Designing a nanobody against an Enterococcus molybdopterin synthase sulfur carrier subunit

This site mixes greasy and polar chemistry. A loop of tyrosine, proline and leucine lies between helical stretches that carry glutamates, a glutamine and a lysine. A binder has to cover the nonpolar surface while finding partners for any polar groups it takes out of water.

The target, the molybdopterin synthase sulfur carrier subunit from Enterococcus: MKVTVKLFGPLREQITDEAVCILTEKVDRKIILQAMQKAYPLYTKEIASCSTAVDQCFVDEIPVVITAASEIALIPPVSGG

The starting binder, a nanobody of 122 residues: QVQLQESGGGLVQAGDSLRLSCTTSGSTSSIAATGWFRQAPGEEREFGASISWNGRTSYADSVKGRFTISRDNAKNTVYLQMNSLKAEDTAVYYCAALARIGSGVGIARNYWGQGTQVTVSS

Co-folded model of the target and the binder:
């Protein structure tokens, strides 16, 4: 299904506020990032470093079910490390 | 509507250098990033390097330090300088561009060149 993904930091600055990608109904962090890398292959490294959230809840290894109305976000790492 | 034309590929010896060029035409003011990918026989196309509209660069670990991406805006051309070439660098090299189209959802599109062969003999 086509979904919108909200972008922040360098991805927002270089691409756009919101992007479109194709996702399955059941997603985890890996699935979301791989779909975004397929959509924006020129940003493969920047995307790989992001955390993912669905409806303001972080998603990592435990999958969640999404709809076209779900709010998906890529959150770049913060400085401080 | 962005058109990409690669040039500069060829046969070289290990340790040699080559410079690839990617000339863009069409709606070039909408380009967010341009870069290079490569595909060796029997392998998936892999990211090599990119340069964004604001000049930020990114490199795959396998080429970092040996390859340099640069841009000449007056010529609408992006270059990939490939130094210290190895047999493992043998691939078809594709130029790609990400162009912003419209506003809102689905505003960016990828464009690809036809590819240029780089062969590095030992």
């Amino acid at each position: 299904m086509k979904v919108t993904v909200k972008l922040f930091g360098p991805l927002r600055e270089q691409i756009t506020d919101e992007a479109v990608c194709i996702l399955t109904e059941k997603v985890d962090r890996k699935i979301i990032l791989q779909a975004m890398q397929k959509a924006y292959p020129l940003y493969t490294k920047e995307i790989a470093s992001c955390s993912t959230a669905v409806d303001q809840c972080f998603v990592d290894e435990i999958p969640v079910v999404i709809t076209a109305a779900s709010e998906i976000a890529l959150i770049p790492p913060v400085s401080g490390g | 509507q962005v058109q990409l034309q690669e040039s500069g590929g060829g046969l070289v010896q290990a340790g040699d250098s080559l410079r690839l060029s990617c000339t863009t035409s069409g709606s070039t003011s909408s380009i967010a990033a341009t870069g290079w990918f490569r595909q060796a026989p029997g392998e998936e196309r892999e990211f090599g390097a990119s340069i964004s509209w604001n000049g930020r660069t990114s490199y795959a670990d396998s080429v970092k330090g040996r390859f340099t991406i640069s841009r000449d805006n007056a010529k609408n051309t992006v270059y990939l300088q490939m130094n210290s070439l190895k047999a493992e660098d043998t691939a078809v090299y594709y130029c790609a561009a990400l162009a912003r189209i419209g506003s809102g959802v689905g505003i960016a599109r990828n464009y690809w060149g036809q590819g240029t062969q780089v062969t590095v003999s030992s």

Every structure and every effect on binding described here is computed, not measured. Residues are numbered sequentially along each chain, not by an antibody scheme. Each variant makes one swap in the running best, which at first is the starting binder.

Variant 1. Is S50R, in CDR2, predicted to weaken or strengthen binding? Result: It strengthens it. The binder's Ser50 touches target Leu42 and hydrogen bonds to its backbone. Arginine does the same, but also lies against target Tyr43 and forms a salt bridge with target Glu46, which gains a hydrogen bond from binder Ser58 too. A long chain with a positive tip seems to suit a nonpolar patch bordered by an acid, despite some packing lost by binder Ala33 and Phe47. S50R enters the running best.

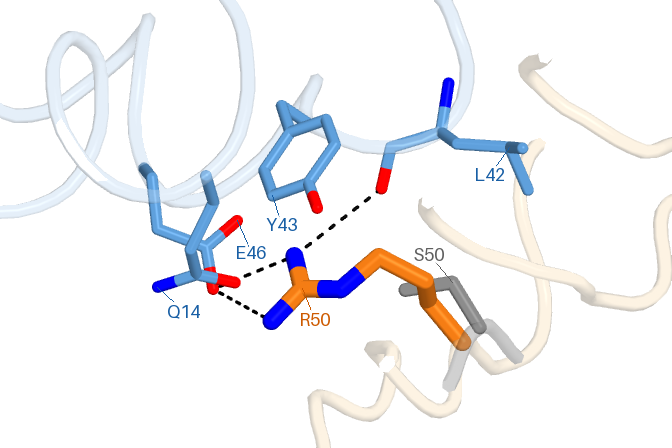
S50R beside target Gln14, Leu42, Tyr43 and Glu46, with the old side chain gray, the new one orange and the target's residues blue. Only one of the repeated predictions is pictured each time, with dashes for its possible hydrogen bonds; the description keeps to bonds found in a majority of the models.

Variant 2. If N110L went into CDR3, would the modelled complex be more or less stable? Result: Less stable. The binder's Asn110 hydrogen bonds to the backbone of target Ala39 and rests on target Pro41. Leucine touches Pro41 and Leu42, but its side chain cannot hydrogen bond. Binder Trp112 also loses Pro41, and binder Leu98 loses target Ile15 and Tyr43. The added greasy contact apparently does not repay these losses, and Asn110 stays.

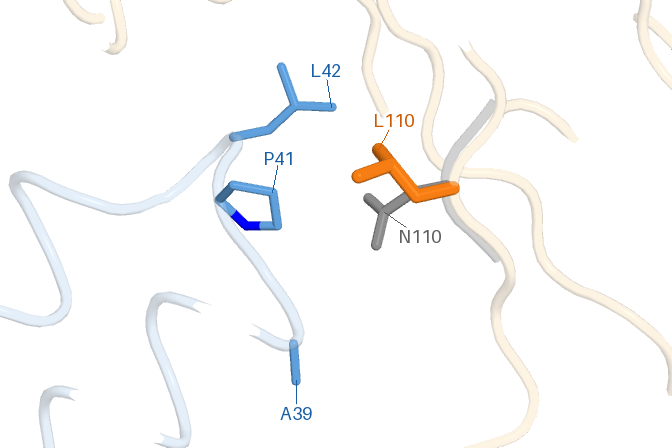
N110L with target Ala39, Pro41 and Leu42.

Variant 3. Judge the A108L variant, in CDR3: does predicted binding drop? Result: No, it climbs. The binder's Ala108 touches target Tyr40, whereas leucine reaches target Ile15 and Thr16. Binder Trp53 gains a hydrogen bond to the backbone of target Glu13, while binder Leu98 loses Ile15 and Tyr43 and binder Val105 loses target Glu18. The larger side chain may cover nonpolar surface better, though with so much shifting the cause is uncertain. A108L is carried forward.

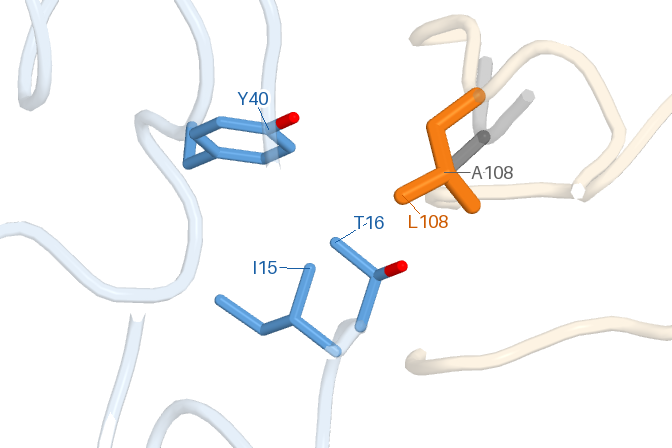
A108L with target Ile15, Thr16 and Tyr40.

Variant 4. Does A32L, in CDR1, weaken or strengthen computed binding? Result: It strengthens it. The binder's Ala32 only grazes target Gln14 and Tyr43, while leucine settles against target Ile15. Extra nonpolar bulk here plausibly fills space that alanine leaves open, and the gain comes even though binder Trp53 loses its bond to the target's Glu13 backbone. A32L joins the running best.

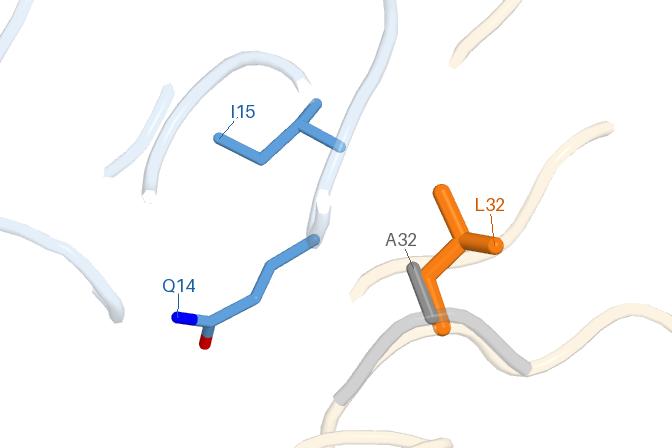
A32L with target Gln14 and Ile15.

Variant 5. With V105P in CDR3, would the predicted complex be more or less stable? Result: About equally stable. In the running best, binder Val105 is again touching Glu18, on a target strand. Proline has no lasting contact with the target, which suggests that this meeting of a greasy side chain with an acidic residue is worth little. Val105 stays.

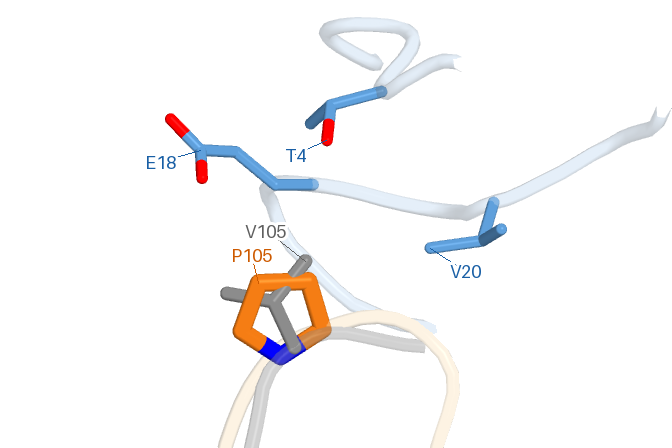
V105P with target Thr4, Glu18 and Val20.

Variant 6. Judge A97S, at the base of CDR3: does modelled binding drop? Result: No, it holds steady. Alanine and serine at this binder position both just brush target Leu42, and the new hydroxyl finds no partner on the target. Binder Phe47 gains contact with target Thr44, to no evident benefit. The swap is not kept.

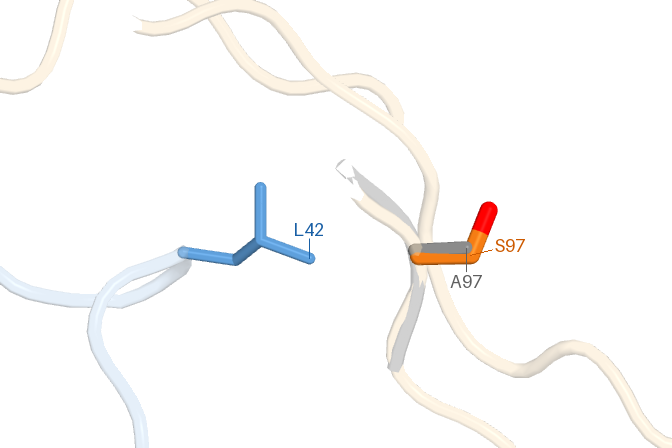
A97S with target Leu42.

Variant 7. Is I101V, in CDR3, expected to weaken or strengthen binding? Result: Neither; it's steady. Neither isoleucine nor valine makes a persistent contact with the target, so trimming one carbon probably changes little. Binder Leu32 does slip off target Ile15, without a clear cost. The running best keeps Ile101.

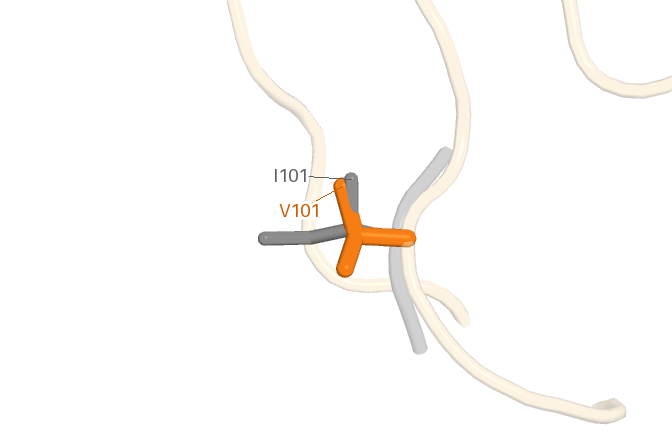
I101V, with no target residue close enough to be drawn.

Variant 8. If R56S went into CDR2, would the computed complex be more or less stable? Result: About equally stable. The binder's Arg56 forms a salt bridge with target Glu13 and leans on target Gln14. Serine gives up both and hydrogen bonds to Gln14 instead. Either the new bond compensates or the salt bridge adds little, as is common for charge pairs exposed to water. Arg56 remains.

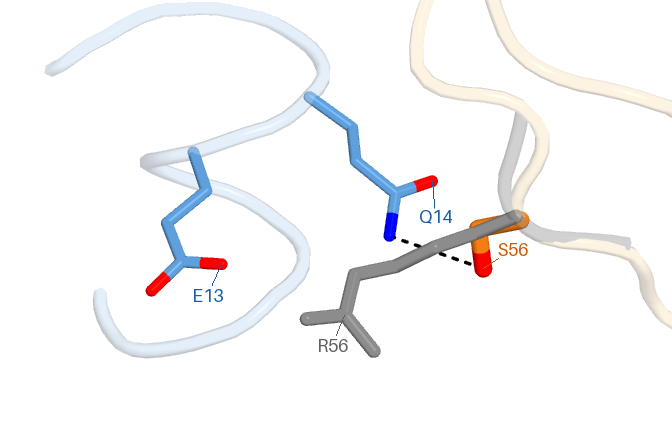
R56S with target Glu13 and Gln14.

Variant 9. Judge the I107D variant, in CDR3: does predicted binding drop? Result: No, it climbs. Neither the binder's Ile107 nor the aspartate replacing it is in sustained contact with the target, so the contacts do not explain the gain. An effect on the loop's shape or on overall charge is possible, but that is conjecture. I107D enters the running best.

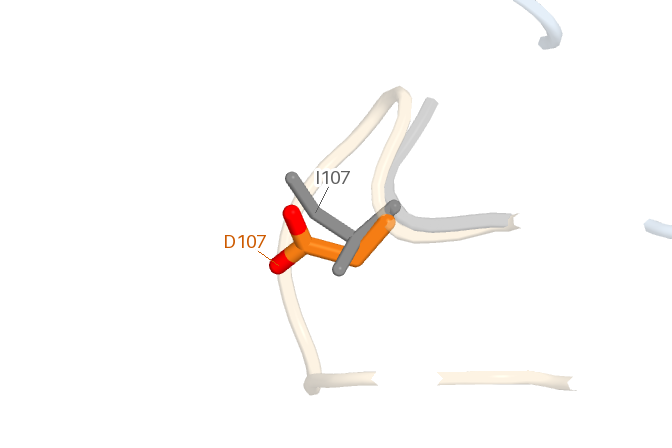
I107D, with no target residue near enough to be shown.

Variant 10. Does N110Y, in CDR3, weaken or strengthen modelled binding? Result: It weakens it. Tyrosine spreads over target Tyr40, Pro41 and Leu42 and hydrogen bonds to the Leu42 backbone, but the bond from binder Asn110 to target Ala39 is gone. Binder Leu98 loses target Ile15 and Tyr40, and binder Trp112 loses Pro41. Leucine and tyrosine at position 110 both forfeit the Ala39 bond and disturb the same neighbours, so the compact amide appears to fit best. Asn110 is retained.

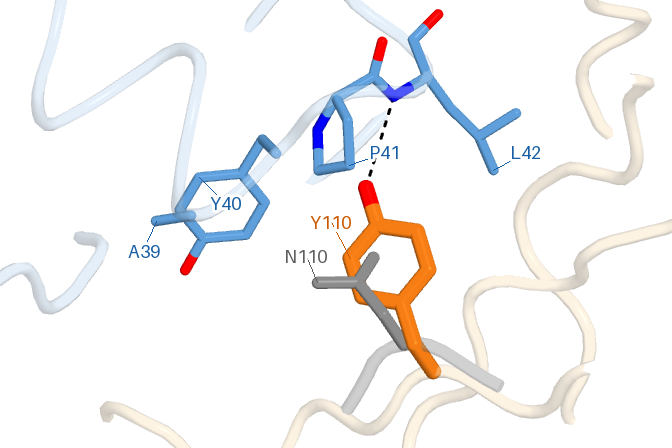
N110Y with target Ala39, Tyr40, Pro41 and Leu42.

Variant 11. If R50S returned serine to CDR2, would the predicted complex be more or less stable? Result: Less stable. By now the binder's Arg50 hydrogen bonds to target Gln14 as well as engaging Leu42, Tyr43 and Glu46. Serine keeps only the Leu42 interactions, and binder Ser58 loses its bond to Glu46. Nonpolar contacts around binder Ala33 and Leu98 rearrange without making up the difference. This supports the inference that arginine's reach and charge matter here, and Arg50 stays.

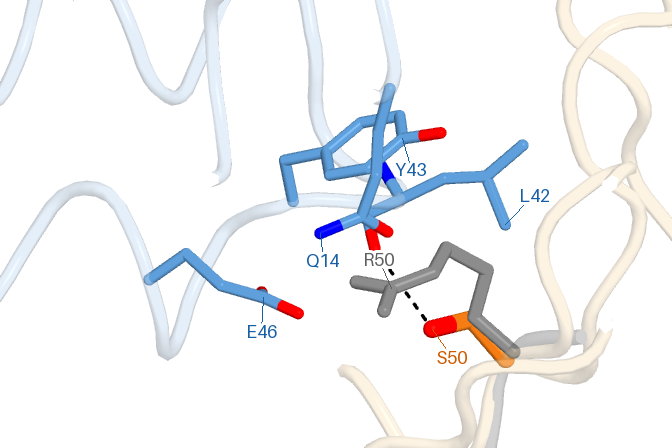
R50S with target Gln14, Leu42, Tyr43 and Glu46.

Variant 12. Judge R56G, in CDR2: does computed binding drop? Result: No, it holds steady. Glycine abandons the salt bridge from binder Arg56 to target Glu13 and the contact with Gln14, and offers nothing in their place. Since serine and glycine are both tolerated, the simplest reading is that this side chain contributes little. The running best is unchanged.

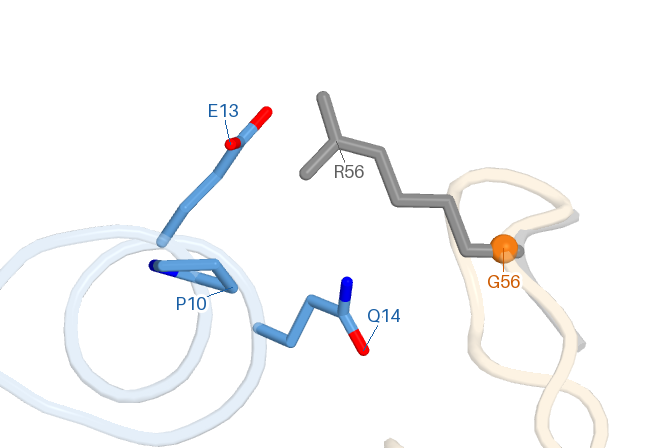
R56G with target Pro10, Glu13 and Gln14.

Variant 13. Is L98F, in CDR3, predicted to weaken or strengthen binding? Result: It weakens it greatly. The binder's Leu98 nestles against target Ile15 and Tyr40. Phenylalanine keeps both and adds Tyr43, but over in CDR2, binder Ser52 and Trp53 lose their packing against target Gln14, and Trp53 loses its hydrogen bond to that residue's backbone. The ring may be too bulky, propping another part of the interface open. Leu98 stays.

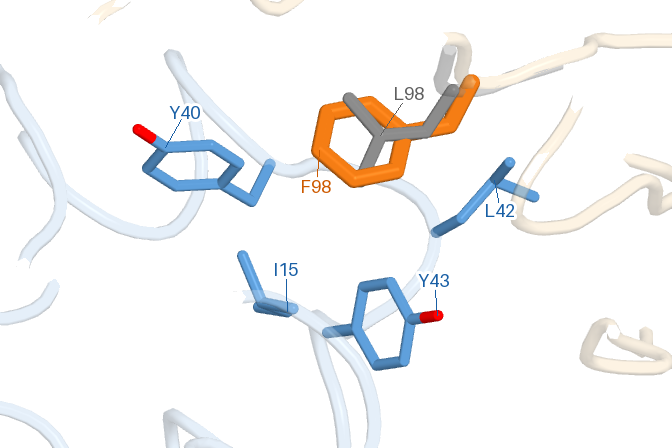
L98F with target Ile15, Tyr40, Leu42 and Tyr43.

Variant 14. With L32V in CDR1, would the modelled complex be more or less stable? Result: About equally stable. The binder's Leu32 sits against target Ile15, while the shorter valine only skims Gln14, Ile15 and Tyr43. Binder Leu98 also loses Ile15. Close contact with Ile15 therefore seems not to be the whole reason leucine outdoes alanine, and a modest increase in nonpolar bulk may be enough. Leu32 remains.

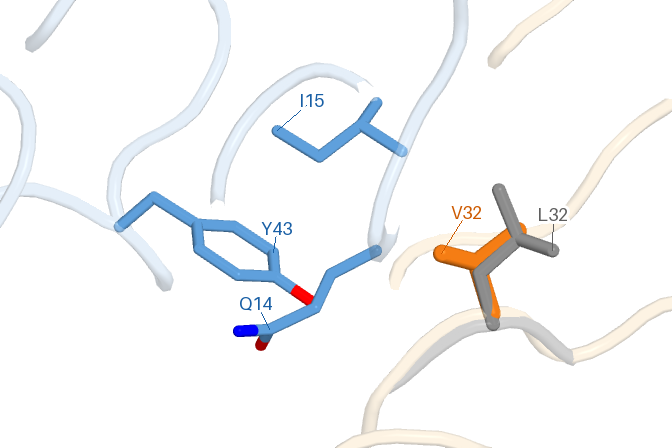
L32V with target Gln14, Ile15 and Tyr43.

Variant 15. Judge the L98I variant, in CDR3: does predicted binding drop? Result: Yes, it drops. Isoleucine keeps the contact that binder Leu98 makes with target Tyr40, but trades Ile15 for Leu42. It is the same size as leucine and branches closer to the backbone. Taken with the phenylalanine result, this suggests that the position depends on shape as well as greasiness. Leu98 is kept.

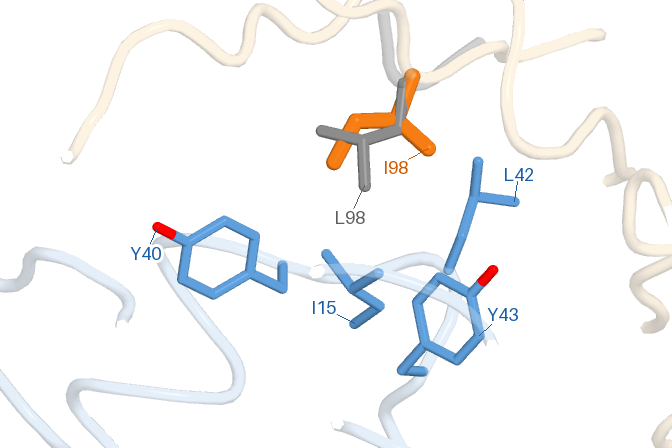
L98I with target Ile15, Tyr40, Leu42 and Tyr43.

Variant 16. Does N54Y, in CDR2, weaken or strengthen computed binding? Result: It weakens it. The binder's Asn54 hardly reaches target Gln14, whereas tyrosine lies against it. Binder Ser52 then loses its contact with Gln14 and its hydrogen bonds to both Gln14 and target Tyr43, although binder Leu98 gains Tyr43. The ring seems to displace a well-matched polar arrangement, and Asn54 stays.

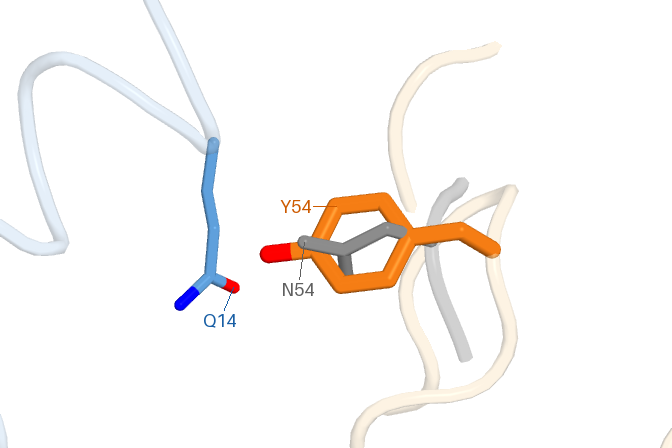
N54Y with target Gln14.

The best design overall carries A32L, S50R, I107D and A108L. It is predicted to bind far better than the starting binder, and its interface is modelled with confidence.

Its sequence: QVQLQESGGGLVQAGDSLRLSCTTSGSTSSILATGWFRQAPGEEREFGARISWNGRTSYADSVKGRFTISRDNAKNTVYLQMNSLKAEDTAVYYCAALARIGSGVGDLRNYWGQGTQVTVSS

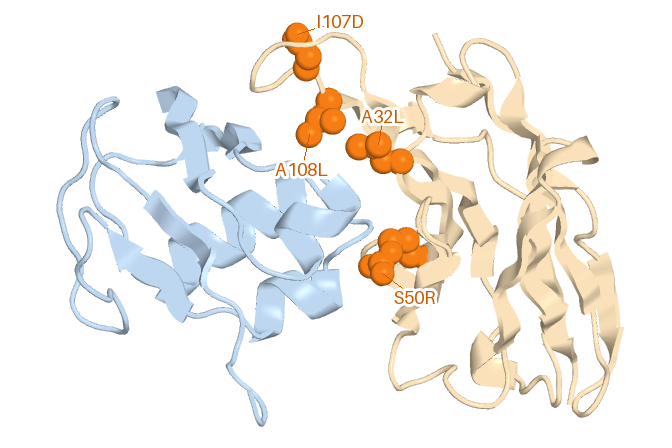
The whole final complex, with the target pale blue, the binder pale orange and the side chains that differ from the start as orange spheres.

The predictions favor a binder that covers the target's loop from Tyr40 to Tyr43, and the nearby Ile15, with well-fitted nonpolar side chains. Binder position 98 prefers leucine to either phenylalanine or isoleucine. Position 32 does well with leucine or valine, and position 108 with leucine, which ends up against target Tyr40. The binder's framework residues Phe37, Phe47 and Trp112 cover target Pro41 and Leu42, though no variant tests them.

Among the polar contacts, the predictions favor arginine at binder position 50, reaching target Glu46, Gln14 and the Leu42 backbone, and asparagine at 110, bonding to the target's Ala39 backbone. They also favor aspartate at 107, for reasons the contacts do not show. The side chains at binder positions 56 and 105 appear to matter little. What to avoid is a swap that gains local contact at its neighbours' expense: leucine or tyrosine at 110, and aromatic rings at 54 or 98 that loosen the hold of binder Ser52 or Trp53 on target Gln14.